# Reading an antibody interface on TerB, edit by edit

The surface this antibody Fv covers is mostly one helical face of the tellurite resistance protein TerB from Dyadobacter, together with a neighbouring loop. Exposed leucines and a valine lie among charged side chains, many of them acidic.

Target sequence: MKHSNLFAYVELSKFVEGLTLDPNRCRADLLSMHAYFKIIPSRMFSDKLAPEWDDLCNTVTRSGIAYDDEGRVMMNAVKNTIGQMSKDECLEIAERIVLLKQKVDDEF

Starting Fv: VH: QVQLVQSGAEVKKPGASVKVSCKASGYTFLVYAIHWVRQAPGQGLEWMGYIMLNRGYTKYNEKFKGKATMTSDTSASTAYMELSSLRSDDTAVYYCARLLLIKGSGNYWGQGTTVTVSS VL: DIVMTQSPSTLSASVGDRVTITCKASQSIGSKLAWYQQKPGKAPKLLISDASTLQSGVPSRFSGSGSGTEFTLTISSLQPDDFATYFCQQYGSSSITFGQGTKLEIK

In silico complex, binder last:
């Protein structure tokens, strides 16, 4: 059974350090750190935890890429999705990230 | 304002089961993890696990696997904990609480539910 | 699991005294340490989070310090309302653990 590696541990820790679990600040924090969803592949997590990261990533990309009238990328899928989420949805995403980080920590 | 309101006291015989409820109010906190903590008479606090109400995700303290089952009803904003095969040493006050103390997060406790197991 | 060890288990003191309660973690938890006050028949009340951050509405005579594995709660001038049981809690792991408690009694 594969364990989460040090890359997932370090990068997820950095992500969590930037989060405030406050409904009025959470969207801004997620938007500022949206790249963490792209730069941490699910294969870096343990077999037990990778599905949780996959589900998070699927949730925050569900609105797809935003394009302009000329077909050029205006916003990546994460920014487009988080921008459309409610305060409660953003808070749920942040809570799940923090809990996942704690589970990764426990594997070390 | 978040409030956690628990079901009332229970008296049970050994071998029975009990289901304690914890109703959350305050619209933001349906998405938070709710923790369960027990306190036996004259004893300290013992963490049992958590459940995320909307997701149903759980984590159990290994000591309570097989004893405790945590569930939720998101339409009722309620978390549940069922204790099976009760013994006299399961006599305790059982709290639901918000214990994730990351910046910006609040701390909230239910009033506690006393479960007494006696013959 | 991270074991939290409090000392003393019982502390007798008088109004006006300065008291100190310590909590030791079996491994580093950084600053992820909370202090609670609990009175009989009541749920715990959060006093301090993040080792030293005083919660809103908590009197300034309460203070917390420490990091890593050793932490202290200090009450600078004990008041009648302060006689209670105090617990530390770590949240540096996904499995929460509490200290065993310190009962602060009137002398």
């Amino acid at each position: 059974m594969k364990h989460s590696n040090l890359f997932a541990y370090v990068e997820l820790s950095k992500f969590v350090e930037g989060l405030t679990l406050d409904p009025n600040r959470c969207r801004a924090d997620l938007l500022s750190m949206h790249a963490y969803f792209k730069i941490i592949p699910s294969r870096m997590f343990s077999d037990k935890l990778a599905p949780e990261w996959d589900d998070l990533c699927n949730t925050v990309t569900r609105s797809g890429i935003a394009y302009d009238d000329e077909g050029r990328v205006m916003m990546n899928a994460v920014k487009n999705t988080i921008g459309q989420m409610s305060k409660d949805e953003c808070l749920e995403i942040a809570e799940r990230i923090v809990l996942l980080k704690q589970k990764v920590d426990d594997e070390f | 304002q978040v409030q956690l309101v628990q079901s009332g006291a229970e008296v049970k015989k050994p071998g029975a089961s009990v289901k304690v409820s914890c109703k959350a109010s305050g619209y933001t906190f349906l998405v938070y993890a709710i923790h369960w903590v027990r306190q036996a008479p004259g004893q300290g606090l013992e963490w049992m696990g958590y459940i995320m109400l909307n997701r149903g995700y759980t984590k159990y303290n290994e000591k309570f696997k097989g004893k405790a089952t945590m569930t939720s009803d998101t339409s009722a904003s309620t978390a549940y904990m069922e204790l099976s095969s009760l013994r006299s040493d399961d006599t305790a006050v059982y709290y639901c609480a918000r214990l994730l103390l990351i910046k910006g997060s609040g701390n909230y406790w239910g009033q506690g539910t006393t479960v007494t197991v006696s013959s | 699991d991270i074991v939290m060890t409090q000392s003393p288990s019982t502390l007798s003191a008088s109004v006006g005294d300065r008291v100190t309660i310590t909590c030791k973690a079996s491994q580093s938890i950084g600053s992820k340490l909370a202090w609670y006050q609990q009175k009989p028949g009541k749920a715990p009340k959060l006093l301090i989070s993040d080792a030293s951050t005083l919660q809103s509405g908590v009197p300034s005579r309460f203070s917390g310090s420490g990091s890593g594995t050793e932490f202290t709660l200090t009450i600078s001038s004990l008041q009648p309302d302060d006689f209670a049981t105090y617990f530390c809690q770590q949240y540096g792991s996904s499995s929460i653990t509490f200290g065993q408690g310190t009962k602060l009694e009137i002398k």

Every structure and every effect on binding here comes from a prediction model's assessment of the interface, not from measurement. Binder residues are marked VH or VL and numbered sequentially along each chain, with no antibody numbering scheme.

## VH A33R

The first mutant puts arginine at VH A33 in CDR-H1, whose backbone hydrogen bonds to target E95. With this edit, the binder is predicted to hold the target less firmly.

The model cannot place the mutant reliably, so there are no new contacts to read. Arginine near a glutamate sounds attractive, but there may be too little room for it. The starting Fv remains the working design.

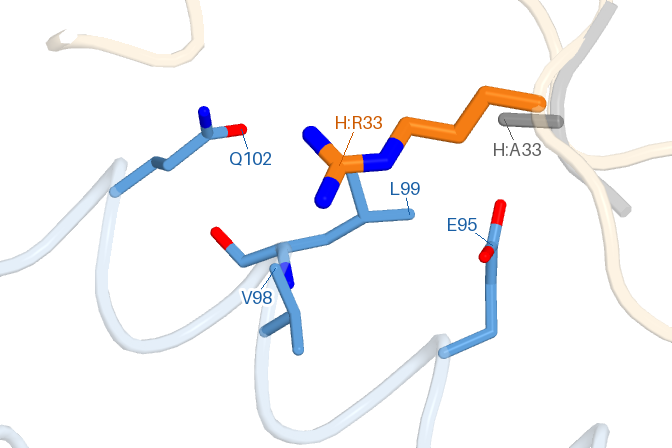
VH A33R near target E95, V98, L99 and Q102, with the old side chain gray, the new one orange and target residues blue. Only one of the repeated predictions is pictured each time, with dashes for its possible hydrogen bonds; only those that persist from model to model count as bonds in the text.

## VH R98N

VH R98 in CDR-H3 forms a salt bridge with target E95. Where it becomes asparagine, predicted affinity drops sharply.

No trustworthy pose emerges. Asparagine is shorter and neutral, so losing the charge pair is the likely cost. The arginine stays.

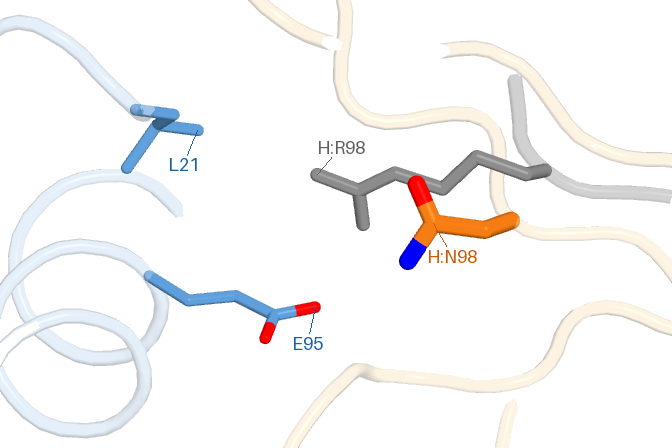
VH R98N with target L21 and E95.

## VH M52I

VH M52 in CDR-H2 rests against target R96 and L99. Swapping it for isoleucine appears, in the model, to improve binding.

VH I52 only grazes target L99, and VH Y32 loses its contact with target E95, so the contacts do not explain the gain. Perhaps a less flexible hydrophobic side chain costs less to hold in place. The edit joins the working design.

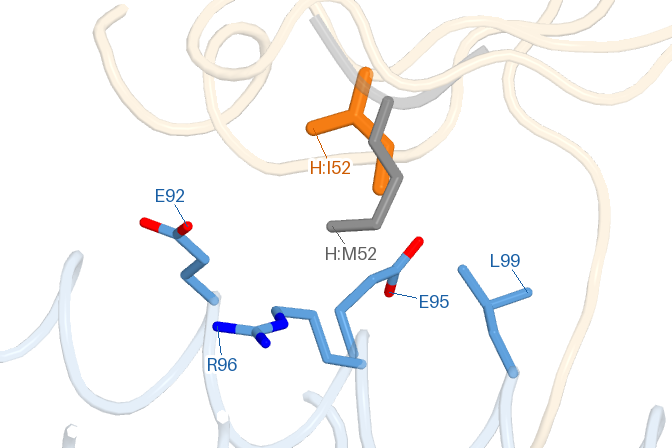
VH M52I with target E92, E95, R96 and L99.

## VH Y27F and VH R55K

VH Y27 in CDR-H1 lies against target D88. VH R55 in CDR-H2 forms salt bridges with target D55 and E92, but also presses against the similarly charged target R96. With phenylalanine and lysine in their respective places, the binder is predicted to grip more firmly.

Neither new residue keeps a consistent hold on the target. Instead, VH F29 settles onto target L91, E92 and E95, while VH V31 leaves target L91 and E92 and VH A33 loses its backbone hydrogen bond. A better seating of CDR-H1 may be responsible, though this mutant cannot apportion credit. Both edits are carried forward.

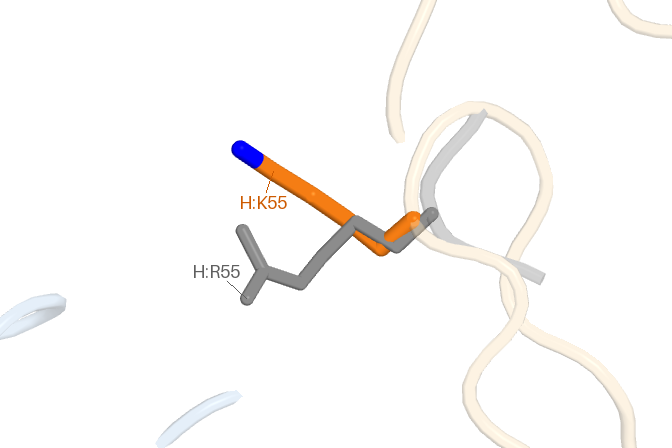
VH R55K, with the old binder laid onto the new pose and no target residue close enough to draw.

## VH F27Y

This edit returns the hydroxyl to VH F27, which has no lasting contact with the target. Where it is made, computed affinity falls steeply.

The pose shifts: VH Y27 meets target L91, VH T28 loses its hydrogen bond and packing with target D88, and VH F29 leaves target E95. This isolates VH position 27 and suggests that phenylalanine helps indirectly, by letting its neighbours sit well. The working design keeps VH F27.

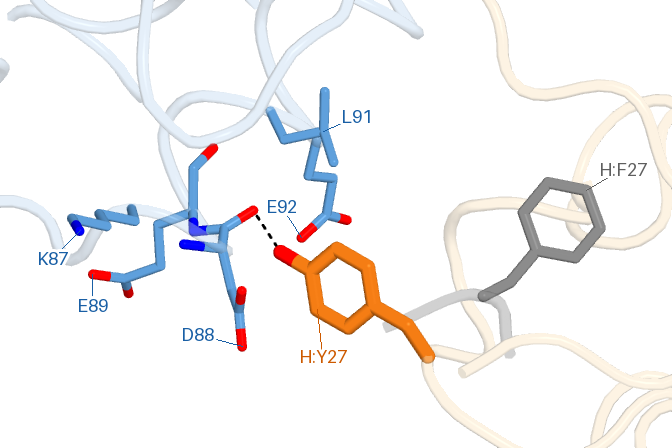
VH F27Y with target K87, D88, E89, L91 and E92.

## VH V31I and VH A33L

VH V31 now touches target R96, and VH A33 just brushes target E95 and L99. Enlarging them to isoleucine and leucine appears to impair modelled binding.

VH I31 reaches target R96 and L99, and VH L33 meets target L99 and Q102, but the hydrogen bond from VH T28 to target D88 disappears. Extra bulk may nudge the loop out of place, and either edit could be responsible. Neither is kept.

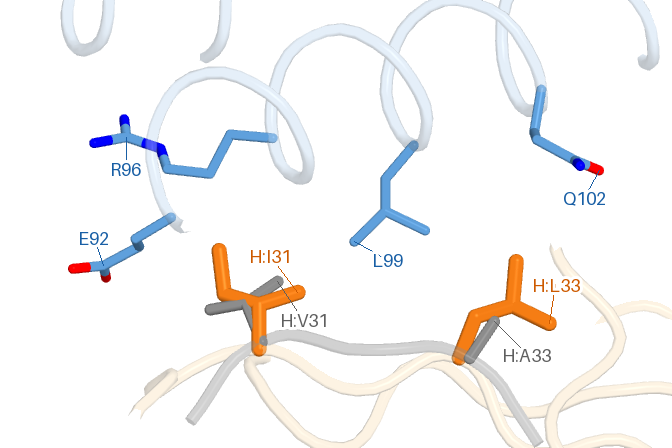
VH V31I and VH A33L with target E92, R96, L99 and Q102.

## VH K55D

VH K55 has no regular partner on the target, and aspartate reverses its charge. With this edit, the binder is expected to hold the target more firmly.

VH D55 forms a salt bridge with target K103, although it also sits near the acidic target E52. Elsewhere, VH V31 gains target E92 and VH T28 loses its hydrogen bond to target D88. The new attraction plausibly outweighs those costs, and the working design takes the aspartate.

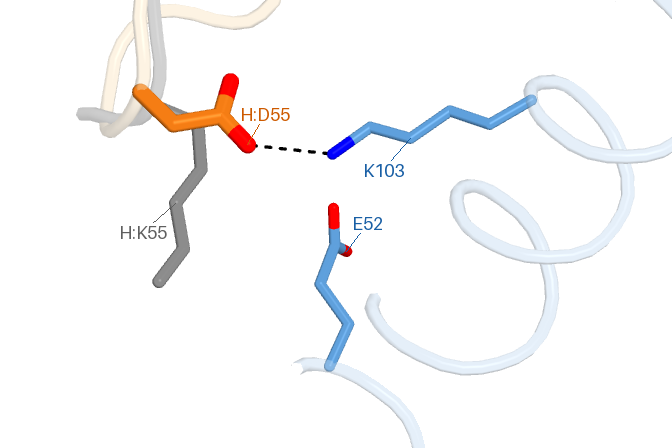
VH K55D with target E52 and K103.

## VH A33I

VH A33 makes only glancing contact with target L99. Where isoleucine replaces it, predicted affinity slips.

VH I33 sits against target L99, and VH L100 gains target L21 and V98. However, VH F29 loses target E92, and VH V31 loses target E92 and R96. The larger side chain seems to lever the rest of CDR-H1 off the helix, so alanine stays.

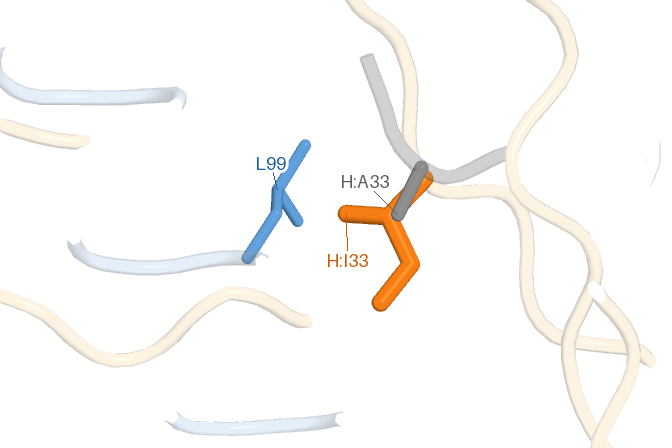
VH A33I with target L99.

## VH A33K and VH K103T

This mutant puts lysine at VH A33, at the edge of target L99, and threonine at VH K103 in CDR-H3. VH K103 hydrogen bonds to the backbone of target E17 and L19, lies along target T20 and pairs backbone to backbone with target L21. Together the edits appear to impair predicted binding severely.

VH K33 contacts target L99 and hydrogen bonds to target Q102, but VH T103 lets go of the target loop, and VL K32 loses its salt bridge with target E17. New contacts from VH K59 and VH L101 do not compensate. Losing the loop anchor is a plausible cause, as is crowding at VH position 33. Both edits are dropped.

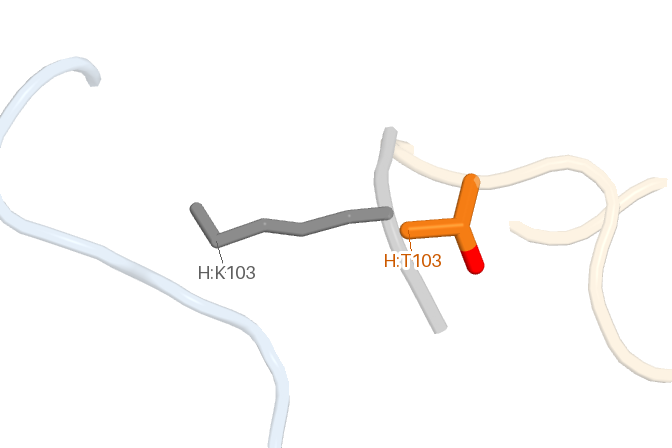
VH K103T, with the old binder overlaid on the new pose and no target residue near enough to show.

## VH G104E

VH G104 in CDR-H3 skims target T20 and L21. With glutamate there, the modelled binder holds the target less firmly.

The glutamate makes equally faint contact, but its neighbours move. VH I102 trades target L19 and L21 for target K101 and Q102, and VH L101 leaves target V98. Glycine probably permits a backbone shape that aims these side chains at the hydrophobic patch. It is retained.

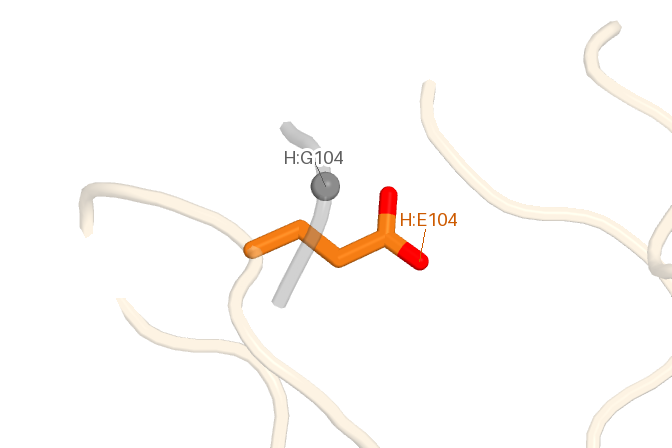
VH G104E, with the old binder laid onto the new pose and no target residue within drawing range.

## VH Y57W and VH L101K

VH Y57 in CDR-H2 lies against target K48 and K103 and hydrogen bonds to target D106, while VH L101 touches target V98. Where they become tryptophan and lysine, computed affinity declines.

VH W57 adds target L49 but lacks the hydrogen bond. VH K101 bridges to target E95 and contacts target V98 and L99. Meanwhile, VH K103 loses its bonds to the backbone of target E17 and L19, and VL K32 parts from target E17. The loosened hold on that region may outweigh the gains, though the edits cannot be judged separately. The working design is unchanged.

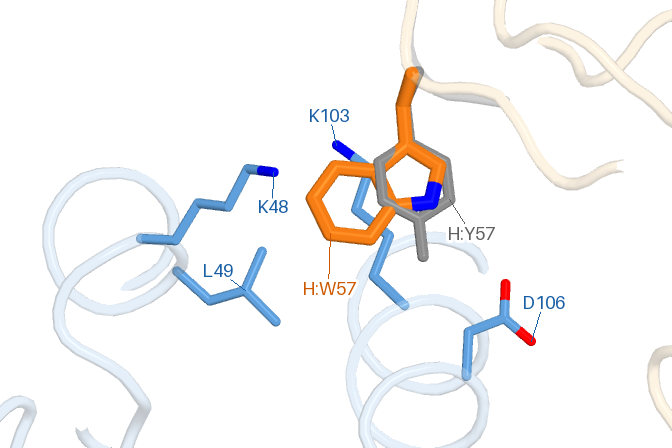
VH Y57W with target K48, L49, K103 and D106.

## VH Y57R

Here arginine replaces VH Y57, the partner of target K48, K103 and D106. The edit appears to impair binding greatly in the prediction.

The pose is too uncertain to interpret. Arginine could in principle pair with the aspartate, but it removes the ring and brings positive charge beside the target lysines, which probably repel it. Tyrosine stays.

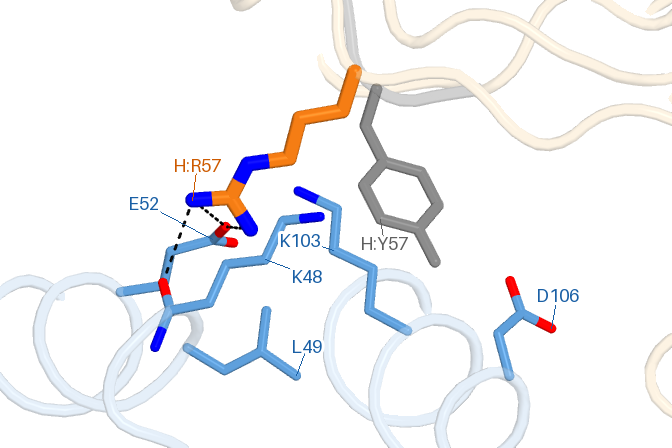
VH Y57R with target K48, L49, E52, K103 and D106.

## VH A33V

Valine is a modest enlargement of VH A33, which scarcely reaches target L99. With it, the binder is predicted to hold the target far less firmly.

VH V33 contacts target L99, while VH F29 and V31 lose the same contacts as with isoleucine. Displacement of CDR-H1 again seems likely, although the contacts do not clearly explain why the smaller valine costs more. The edit is set aside.

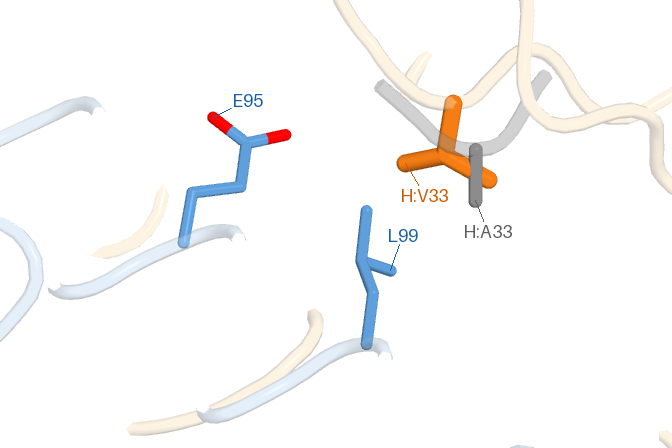
VH A33V with target E95 and L99.

## VH Y50R

VH Y50 in CDR-H2 hydrogen bonds to target D106. Where arginine takes over, predicted affinity plunges.

VH R50 does form a salt bridge with target D106, but VH Y57 loses its bond to that residue. VH V31 also leaves target R96, and VH L100 replaces VH L101 on target V98. The arginine may disrupt a shared arrangement around the aspartate that is worth more than the charge pair. The working design keeps tyrosine.

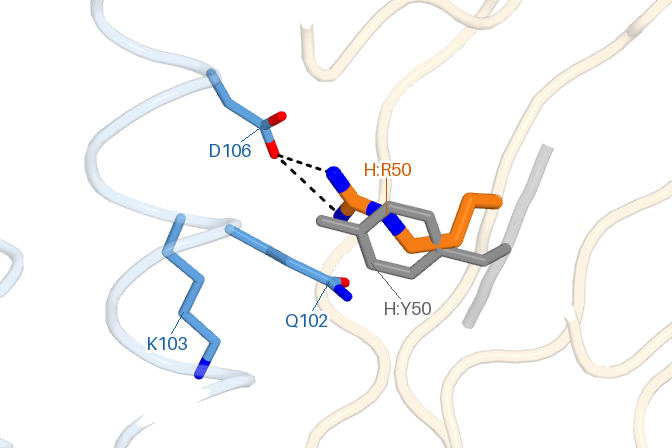
VH Y50R with target Q102, K103 and D106.

## VH V31E and VH Y57R

VH V31 sits against target E92, E95 and R96, and VH Y57 engages target K48, K103 and D106. Changing them to glutamate and arginine appears to impair modelled binding heavily.

No dependable pose is available. VH Y57R is already very costly alone, so the effect of VH V31E is unknown, though the nearby target glutamates could repel it. Neither edit is adopted.

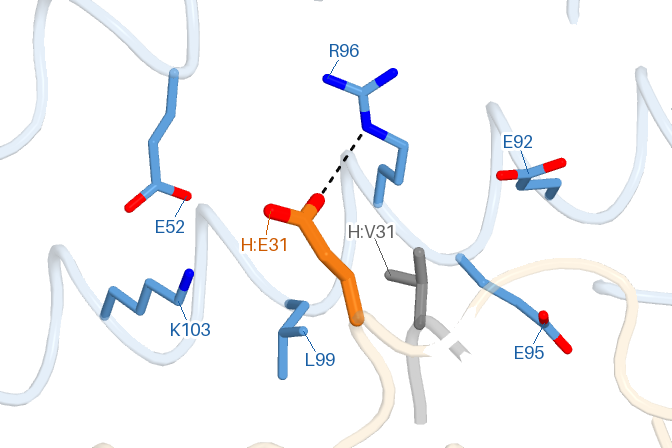
VH V31E with target E52, E92, E95, R96, L99 and K103.

## VH Y57W and VH I102F

Tryptophan again replaces VH Y57 beside target K48, K103 and D106. Phenylalanine replaces VH I102, which nestles among target V16, L19, L21 and V98. With both edits, the binder is expected to hold the target much less firmly.

This time VH W57 keeps the bond to target D106 while adding target L49. VH F102 misses target L19, and VH L101 loses target V98. The flat ring may fit the patch poorly, but tryptophan is never tested alone and could share the blame. Both are discarded.

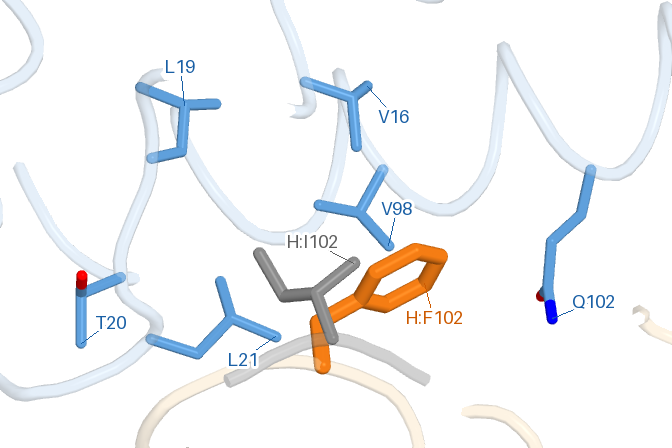
VH I102F with target V16, L19, T20, L21, V98 and Q102.

## VH Y27F, VH M52I and VH R55D together

The best design of the series carries these edits, with the aspartate arriving by way of lysine. Its predicted binding is far better than that of the starting Fv, and its interface is modelled with confidence.

Final Fv: VH: QVQLVQSGAEVKKPGASVKVSCKASGFTFLVYAIHWVRQAPGQGLEWMGYIILNDGYTKYNEKFKGKATMTSDTSASTAYMELSSLRSDDTAVYYCARLLLIKGSGNYWGQGTTVTVSS VL: DIVMTQSPSTLSASVGDRVTITCKASQSIGSKLAWYQQKPGKAPKLLISDASTLQSGVPSRFSGSGSGTEFTLTISSLQPDDFATYFCQQYGSSSITFGQGTKLEIK

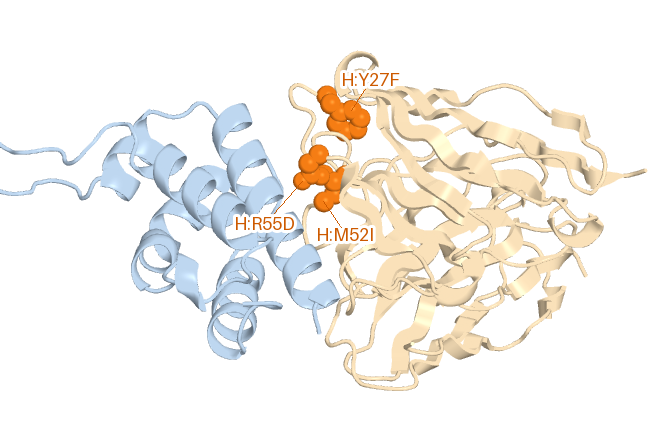
The whole final complex, with the target pale blue, the binder pale orange and side chains that differ from the start as orange spheres.

## What TerB wants from a binder

Along the target helix from D88 to R96, the predictions favor a closely seated CDR-H1, with VH F29, V31 and Y32 supplying the packing and VH R98 pairing with target E95. They prefer phenylalanine over tyrosine at VH position 27 and a small alanine at VH position 33.

Around target K48, K103 and D106, they favor tyrosines at VH positions 50 and 57, isoleucine at VH 52 and an acid at VH 55, with VL S94 also bonding to target D106. At the hydrophobic patch and adjoining loop, the favored arrangement has aliphatic VH L101 and I102, VH K103 bonding to the target backbone, glycine at VH 104 and VL K32 paired with target E17. Support for VH positions 101 to 103 rests on contacts and combined edits, so it is less direct.

The predictions argue against enlarging VH A33, removing the charge of VH R98 or putting arginine in place of VH Y50 or Y57. They also discourage adding a contact at the expense of its neighbours, since several mutants gain a salt bridge and still lose predicted affinity.